Student: The target is ribosome-binding factor A from Thermodesulfobacteriota, and the binder is an antibody Fv.

Target: MHYRHLRVAELIKEALGLILLEDIRDPDLQGLITISEVEVTPDLKRARVYYRVHGEDEEWARAERGFKRARKYIRHLIGEHVFLKYIPEIDFFPDRRPEDLEKFEKVFRDLSYGKDQEDS

Starting design: VH: EVQLVQSGAEVKKPGSSVKVSCKASGYTFKDSLISWVRQAPGQGLEWMGEIYPANDATYYAQKFQGRVTITADESTSTAYMELSSLRSEDTAVYYCARSYTPRRPFEYWGQGTLVTVSS VL: NFMLTQPHSVSESPGKTVTISCTRSSGSIGSLSVQWYQQRPGSAPTTVIYRNSNRPSGVPDRFSGSIDSSSNSASLTISGLKTEDEADYYCQSYDKRMFGWVFGGGTKLTVL

Modelled complex:
């Protein structure tokens, strides 16, 4: 029974792949979108869904709007694809890890000296 | 300059609630996460939960599920942590901390807020 | 979930080198990155190592971090110890399976 939330995450990830490919009609979610990872809280009530968009900033912005708009409907569709007693509430996060890593490193490079450089 | 400024110390009775604020400045508030971490006197750091203000997604450590509520107000760039049903064991310094993206380490910490729970 | 175990205290003389260990109880230490935070008395923690071995700007290069898969541990090494390094040090990693951040119990570094 322990680690059940990891199994639920796998089921949701698989369902979302199919939903995005076959079921969803929202025009803002028609681009090349990949579900990179799903995390589920230990109480099975919440899920973090990480998605990637193949495209420029505008395509990412469209996906963000699409996921916000379609969140409840996507949760309903997950319930049709998996046999779970309770479907977690779903929150969508952009996964820009390649770009975010470089920006994240810059934050740490500039954190102390970005401000101190101008003062010193 | 990124700053996280927390509300002042509080003294509370057992069974009551406390709400600590964390006002952020120097960055786009909605695009980064705010975590809450506590530290009891003489003890280590303990993560309580986090919020992503852009979509109000919240996640809580299992230990605090049901007692903690984390919220954010984009108009004031302020995150809040409310802990209910206080016990003496909840006496601690409560920190907010920012992370740039999910699962990334904390780059900035608030100054901490001492909450004392005593009868 | 897993635990991160640190020694309660370590001590060493100025100019010498100290290593603080952080051992993960289950699952691989390398599954997600390890951070190290320094906390001086009465102050908030600050990051001295992120993503296993990287230093934020302004953190002296005498601070270094490493991972040892064979012992399932991370280490913070401080060479050329100075009295200003006297502080508490915490390791941290993320638990994807249990969904949360995990801190080590902390190590008090005393510089004699």
């Amino acid at each position: 029974m322990h680690y059940r939330h990891l199994r639920v995450a796998e089921l949701i990830k698989e369902a979302l792949g199919l939903i995005l490919l076959e079921d969803i009609r929202d025009p803002d979610l028609q681009g090349l979108i990949t579900i990179s990872e799903v995390e589920v809280t230990p109480d099975l009530k919440r899920a973090r869904v990480y998605y990637r968009v193949h495209g420029e900033d505008e395509e990412w912005a469209r996906a963000e709007r699409g996921f916000k708009r379609a969140r409840k409907y996507i949760r309903h569709l997950i319930g049709e694809h998996v046999f779970l007693k309770y479907i977690p509430e779903i929150d969508f996060f952009p996964d820009r890890r390649p770009e975010d890593l470089e920006k994240f490193e810059k934050v740490f490079r500039d954190l102390s000296y970005g401000k101190d450089q101008e003062d010193s | 300059e990124v700053q996280l400024v927390q509300s002042g110390a509080e003294v509370k009775k057992p069974g009551s609630s406390v709400k600590v604020s964390c006002k952020a400045s120097g960055y786009t508030f909605k695009d980064s996460l705010i975590s809450w971490v506590r530290q009891a006197p003489g003890q280590g750091l303990e993560w309580m939960g986090e919020i992503y203000p852009a979509n109000d997604a919240t996640y809580y450590a299992q230990k605090f599920q049901g007692r903690v509520t984390i919220t954010a107000d984009e108009s004031t760039s302020t995150a809040y942590m409310e802990l209910s049903s206080l016990r003496s064991e909840d006496t601690a310094v409560y920190y907010c901390a920012r992370s740039y993206t999910p699962r990334r380490p904390f780059e900035y910490w608030g100054q901490g807020t001492l909450v004392t729970v005593s009868s | 979930n897993f635990m991160l175990t640190q020694p309660h205290s370590v001590s060493e003389s100025p100019g010498k080198t100290v290593t603080i260990s952080c051992t993960r109880s289950s699952g691989s230490i390398g599954s997600l990155s390890v951070q190290w935070y320094q906390q001086r008395p009465g102050s908030a923690p600050t990051t001295v190592i992120y993503r296993n071995s990287n230093r934020p700007s302004g953190v002296p290069d005498r601070f270094s971090g490493s991972i040892d898969s064979s012992s399932n541990s991370a280490s913070l090494t401080i060479s050329g110890l100075k009295t200003e390094d006297e502080a508490d040090y915490y390791c941290q990693s993320y638990d994807k399976r249990m969904f949360g951040w995990v801190f080590g119990g902390g190590t008090k570094l005393t510089v004699l």

How do they sit together?

Tutor: The complexes are models, so every structure and binding outcome here is predicted rather than measured. H: and L: mark the binder's heavy and light chains, each numbered sequentially, and unprefixed residues belong to the target.

On the target's strands, H:E50 pairs with R48 and H:R103 with E37 and E39, while H:Y52, H:Y59 and H:P102 gather around F93. On a target helix, F104 and F108 meet the third heavy-chain loop and light-chain residues including L:Y50.

Student: What does H:E107D do?

Tutor: The modelled interface improves. In the third heavy-chain loop, glutamate lies against target F104, V107 and F108, whereas aspartate touches only V107 and F108. The charge is unchanged, so perhaps a shorter acid fits more easily beside this hydrophobic patch. The substitution is carried forward.

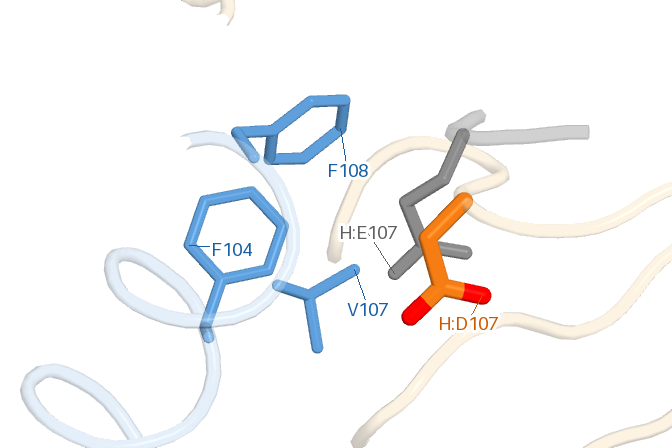
H:E107D is shown with the old side chain gray, the new one orange, and target F104, V107 and F108 blue. In every panel, a dashed line is a polar contact in that particular model; some don't hold up in repeat predictions, and the text doesn't count them.

Student: And H:Y100K, in the same loop?

Tutor: That mutant ranks far lower than the best design so far. Tyrosine rests against target K103 and F104, and with lysine no reliable pose emerges. Trading a ring for a positive charge near K103 plausibly costs packing and adds repulsion.

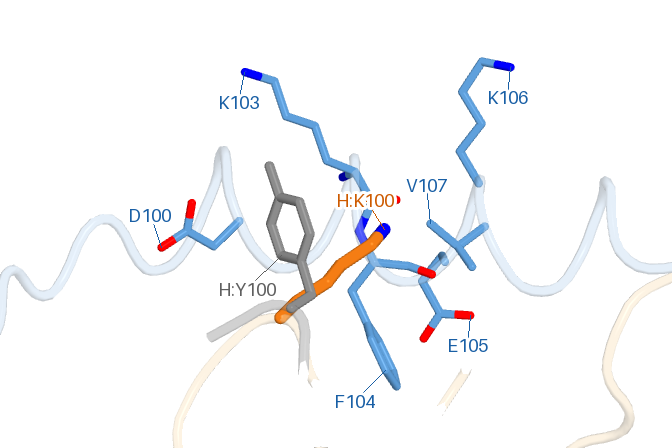
H:Y100K is overlaid on the earlier pose beside target K103 and F104.

Student: What about H:Y52W + H:P102W?

Tutor: The calculation strongly disfavors it. Both original residues touch target F93, and the proline also meets Y50. The mutant cannot be placed with confidence. Two tryptophans may crowd this spot, or the loop may need proline's rigidity, but their effects cannot be separated.

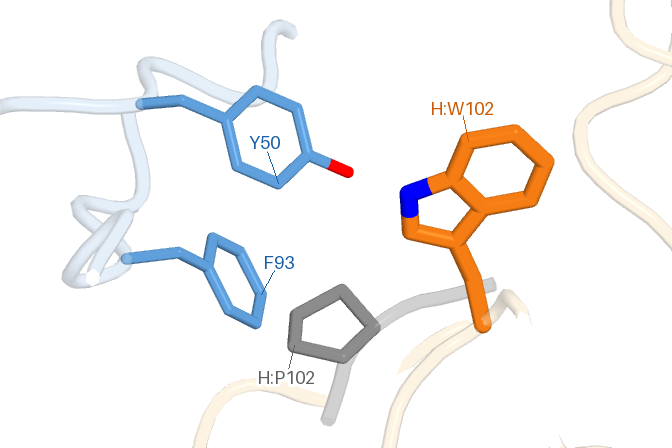
H:P102W is overlaid on the earlier pose near target Y50 and F93.

Student: How does H:Y100H + L:F99Y fare?

Tutor: It ranks much lower, with no dependable pose. Histidine offers a smaller, more polar ring to target K103 and F104. Meanwhile, tyrosine adds a hydroxyl where L:F99 fits against E39, V40, T41 and R48. Either change could disturb the packing.

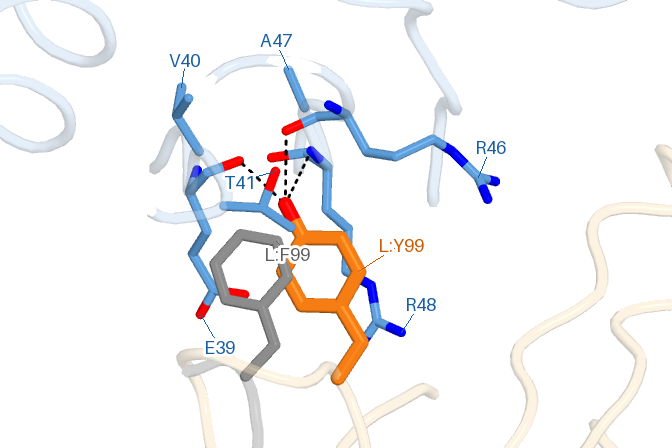
L:F99Y appears with target E39, V40, T41 and R48.

Student: What happens with H:T58A + L:R97A?

Tutor: This pair is predicted to improve binding, and both substitutions stay. H:T58 makes a backbone hydrogen bond to target R46, which the alanine only brushes. In the third light-chain loop, L:R97 merely grazes target H5, T41 and P42, while its replacement bonds to H5 through the backbone. Shedding a long, little-used charged side chain may help, though neither substitution can take the credit alone.

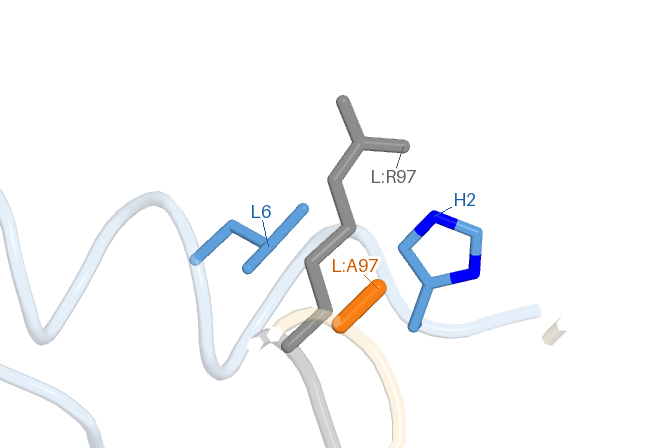
L:R97A is shown near target H2 and L6, with the old binder overlaid on the new pose.

Student: And H:R103I + L:Y50R?

Tutor: The modelled interface deteriorates sharply, leaving the pose uncertain. Isoleucine cannot reproduce the arginine's salt bridges to target E37 and E39. The framework substitution also removes a tyrosine that lies against F104 and F108 and hydrogen-bonds to E105. Either loss might be enough.

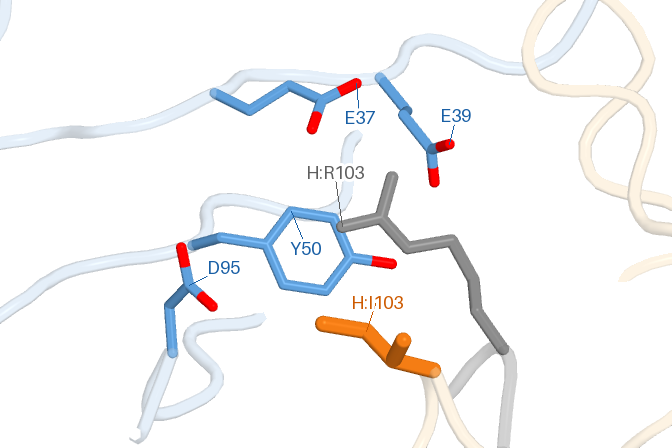
H:R103I is overlaid on the earlier pose beside target E37, E39 and Y50.

Student: What does the charge reversal H:E50R do?

Tutor: It is predicted to impair binding severely. The glutamate forms a salt bridge with target R48, and the mutant has no trustworthy pose. The likely reason is that an attraction gives way to two bulky positive side chains facing each other.

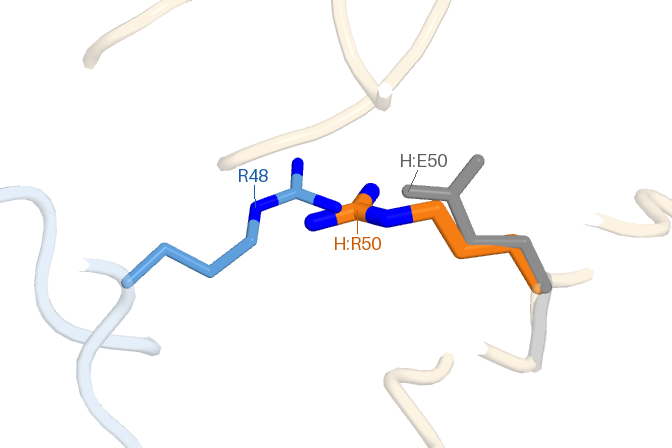
H:E50R is overlaid on the earlier pose next to target R48.

Student: How about H:N55R + H:P105A?

Tutor: It ranks lower. In the second heavy-chain loop, asparagine's hydrogen bond to target D91 is replaced by salt bridges to E89 and D91, but the arginine also approaches the positive R71. Alanine loses proline's packing against F104 and only skims R109. The pose shifts, and although H:D31 gains a salt bridge to K68, H:D107 leaves V107 and F108. The new charge pairs apparently do not offset the losses.

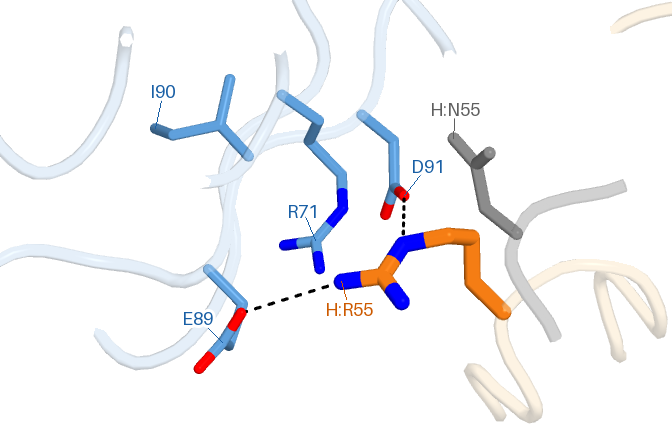
H:N55R appears among target R71, E89 and D91.

Student: What about H:P105V + H:D107V?

Tutor: The calculation disfavors it heavily and settles on no clear pose. The proline contacts target F104, and the aspartate V107 and F108. Valines might seem suited to such a hydrophobic surface, but their branching near the backbone could alter the loop's shape.

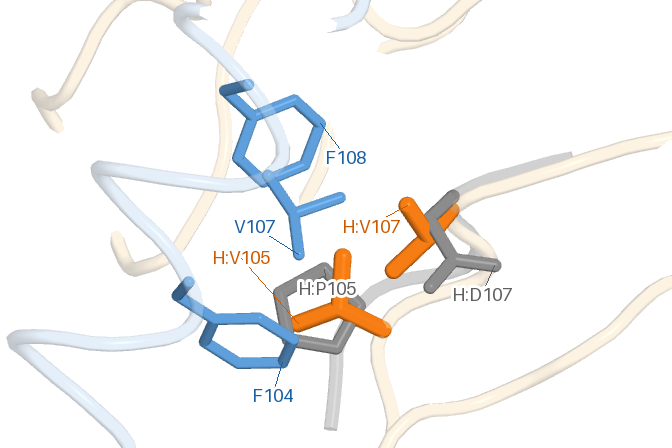
H:P105V + H:D107V is shown with target F104, V107 and F108.

Student: And H:N55K by itself?

Tutor: That ranks far lower. Asparagine's hydrogen bond to target D91 is given up, and the model cannot say reliably where lysine goes. Together with the arginine mutant, this suggests that a short neutral side chain suits the space near D91 and R71 better than a long positive one.

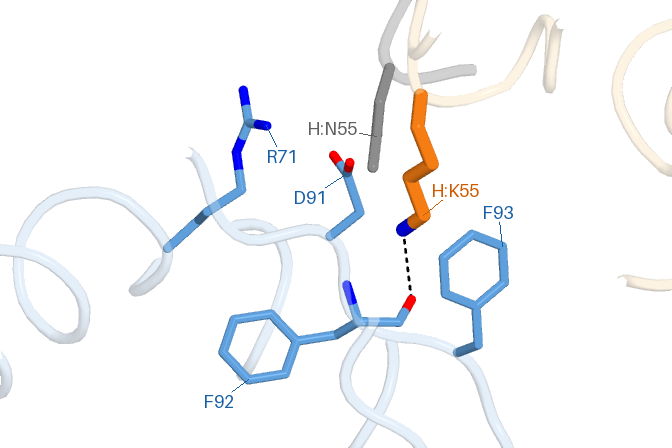
H:N55K appears beside target R71, D91 and F92.

Student: How does H:R103K + L:L32Y compare?

Tutor: It ranks higher and becomes the best design so far. Lysine keeps the salt bridges to target E37 and E39 and the contact with Y50, and adds packing against E39. In the first light-chain loop, leucine has no steady target contact, while tyrosine just reaches E37.

The pose shifts too. H:D31 pairs with K68, H:P105 meets F108 and L:F99 meets P42, while H:Y100 leaves K103 and L:Y50 loses its F104 contact and E105 hydrogen bond. The gain may reflect this overall resettling and cannot be assigned to one substitution.

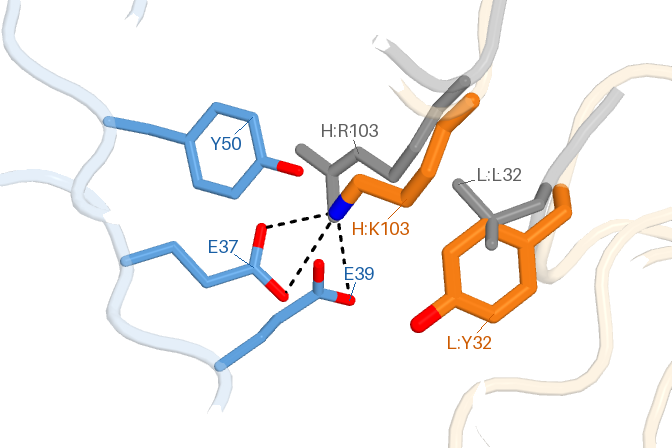
H:R103K + L:L32Y is shown with target E37, E39 and Y50.

Student: What comes of H:Y52D + L:A97S?

Tutor: Predicted binding is greatly impaired, and no convincing pose remains. Aspartate removes the ring that lies against target F93. Serine could in principle keep alanine's backbone bond to target H5, so the lost ring is the likelier cause, though that is an inference.

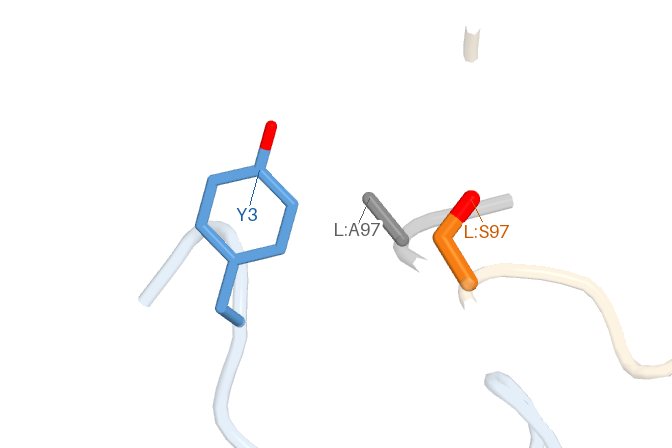
L:A97S is overlaid on the earlier pose near target Y3.

Student: And H:E50W + H:T101I?

Tutor: This mutant ranks much lower, with its placement unresolved. Tryptophan puts neutral bulk where glutamate pairs with target R48, while the replaced threonine hardly contacts P94. The result fits a need for the acid, as with H:E50R, although isoleucine may contribute.

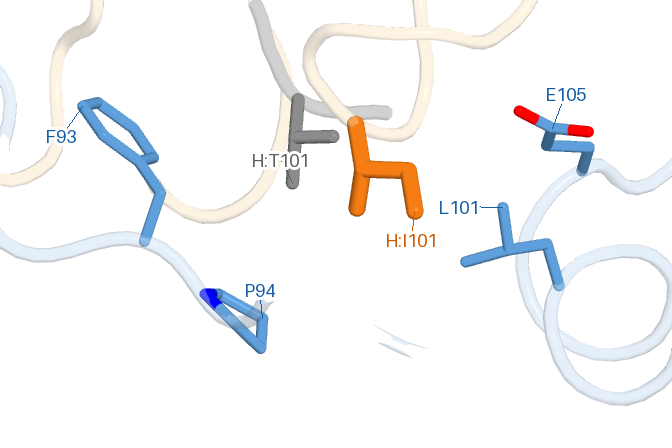
H:T101I is overlaid on the earlier pose near target F93 and P94.

Student: What does H:D31Y + H:Y100H do?

Tutor: The modelled interface deteriorates. In the first heavy-chain loop, tyrosine removes a like-charge encounter with target E64 but also the salt bridge to K68, and only grazes both. Histidine gives up the packing against F104 for a faint touch on L101. The binder shifts, and H:P105 leaves F108. Reduced contact with those phenylalanines may matter, as may the lost charge pair.

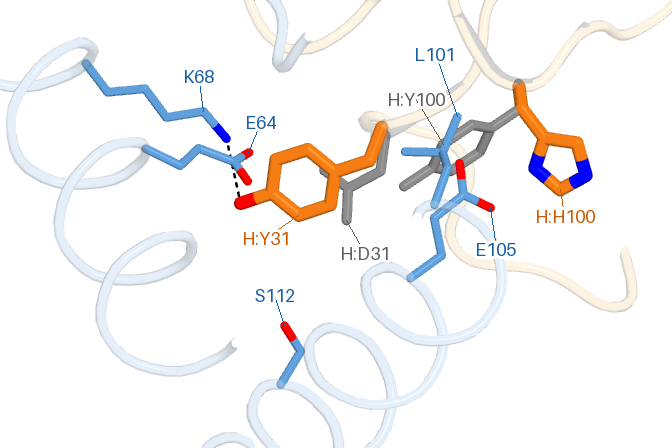
H:D31Y + H:Y100H is shown with target E64, K68 and L101, with the old binder overlaid on the new pose.

Student: How about H:R104T?

Tutor: It is disfavored by the calculation. Arginine lies along target L101 and forms a salt bridge with E105, whereas threonine contacts F104 instead. As the pose moves, H:K30 gains a salt bridge to E64 and H:D31 loses its own to K68. Threonine probably lacks the reach and charge this part of the helix suits.

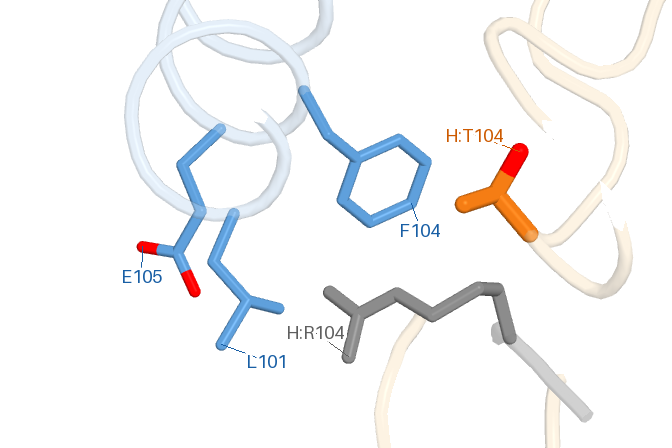
H:R104T appears beside target L101, F104 and E105.

Student: And H:Y59F?

Tutor: It ranks far lower, although only a hydroxyl is removed. Tyrosine contacts target T41, R46 and R48 and hydrogen-bonds to D91. Phenylalanine keeps R46 and R48 and picks up F93, but loses T41 and the bond, and the pose shifts. The hydroxyl seems to help position this loop on the strands.

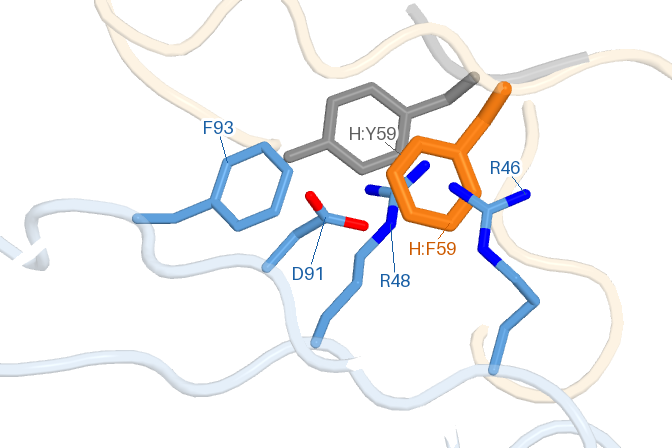
H:Y59F is shown with target R46, R48, D91 and F93, with the old binder overlaid on the new pose.

Student: Which design ranks highest overall?

Tutor: The one carrying H:T58A + H:R103K + H:E107D + L:L32Y + L:R97A. It ranks far above the start, and its interface is modelled with confidence.

Final design: VH: EVQLVQSGAEVKKPGSSVKVSCKASGYTFKDSLISWVRQAPGQGLEWMGEIYPANDAAYYAQKFQGRVTITADESTSTAYMELSSLRSEDTAVYYCARSYTPKRPFDYWGQGTLVTVSS VL: NFMLTQPHSVSESPGKTVTISCTRSSGSIGSYSVQWYQQRPGSAPTTVIYRNSNRPSGVPDRFSGSIDSSSNSASLTISGLKTEDEADYYCQSYDKAMFGWVFGGGTKLTVL

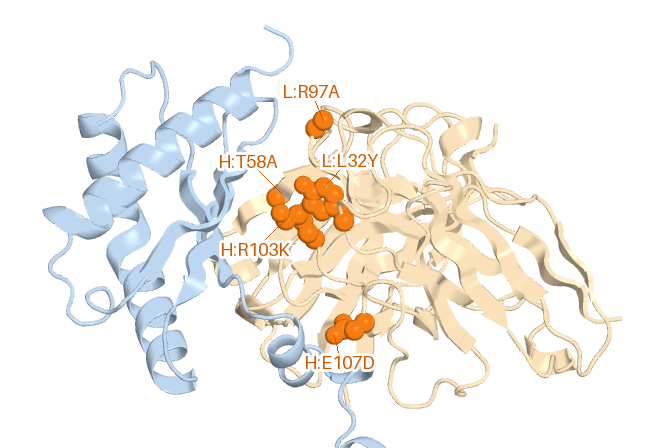
The whole final complex has the target in pale blue, the binder in pale orange, and side chains that differ from the start as orange spheres.

Student: So what does this target want from a binder?

Tutor: On the strands, the predictions favor matched charges and well-placed polar groups: an acid at H:50 for target R48, a positive residue at H:103 for E37 and E39, and both H:N55 and the hydroxyl of H:Y59 for D91. H:Y52 and H:P102 cover F93, and L:F99 lies against T41 and R48, though the evidence for these three and for H:103 comes from paired substitutions.

On the helix, they favor tyrosine at H:100 against F104, arginine at H:104 reaching E105, and a short acid at H:107, which joins H:P105 and L:Y50 around F108. Alanine is enough at H:58 and L:97.

They disfavor long positive side chains at H:50, H:55 and H:100. The paired mutants also caution against extra bulk around F93 and against replacing the third heavy-chain loop's prolines, even where the target surface is hydrophobic.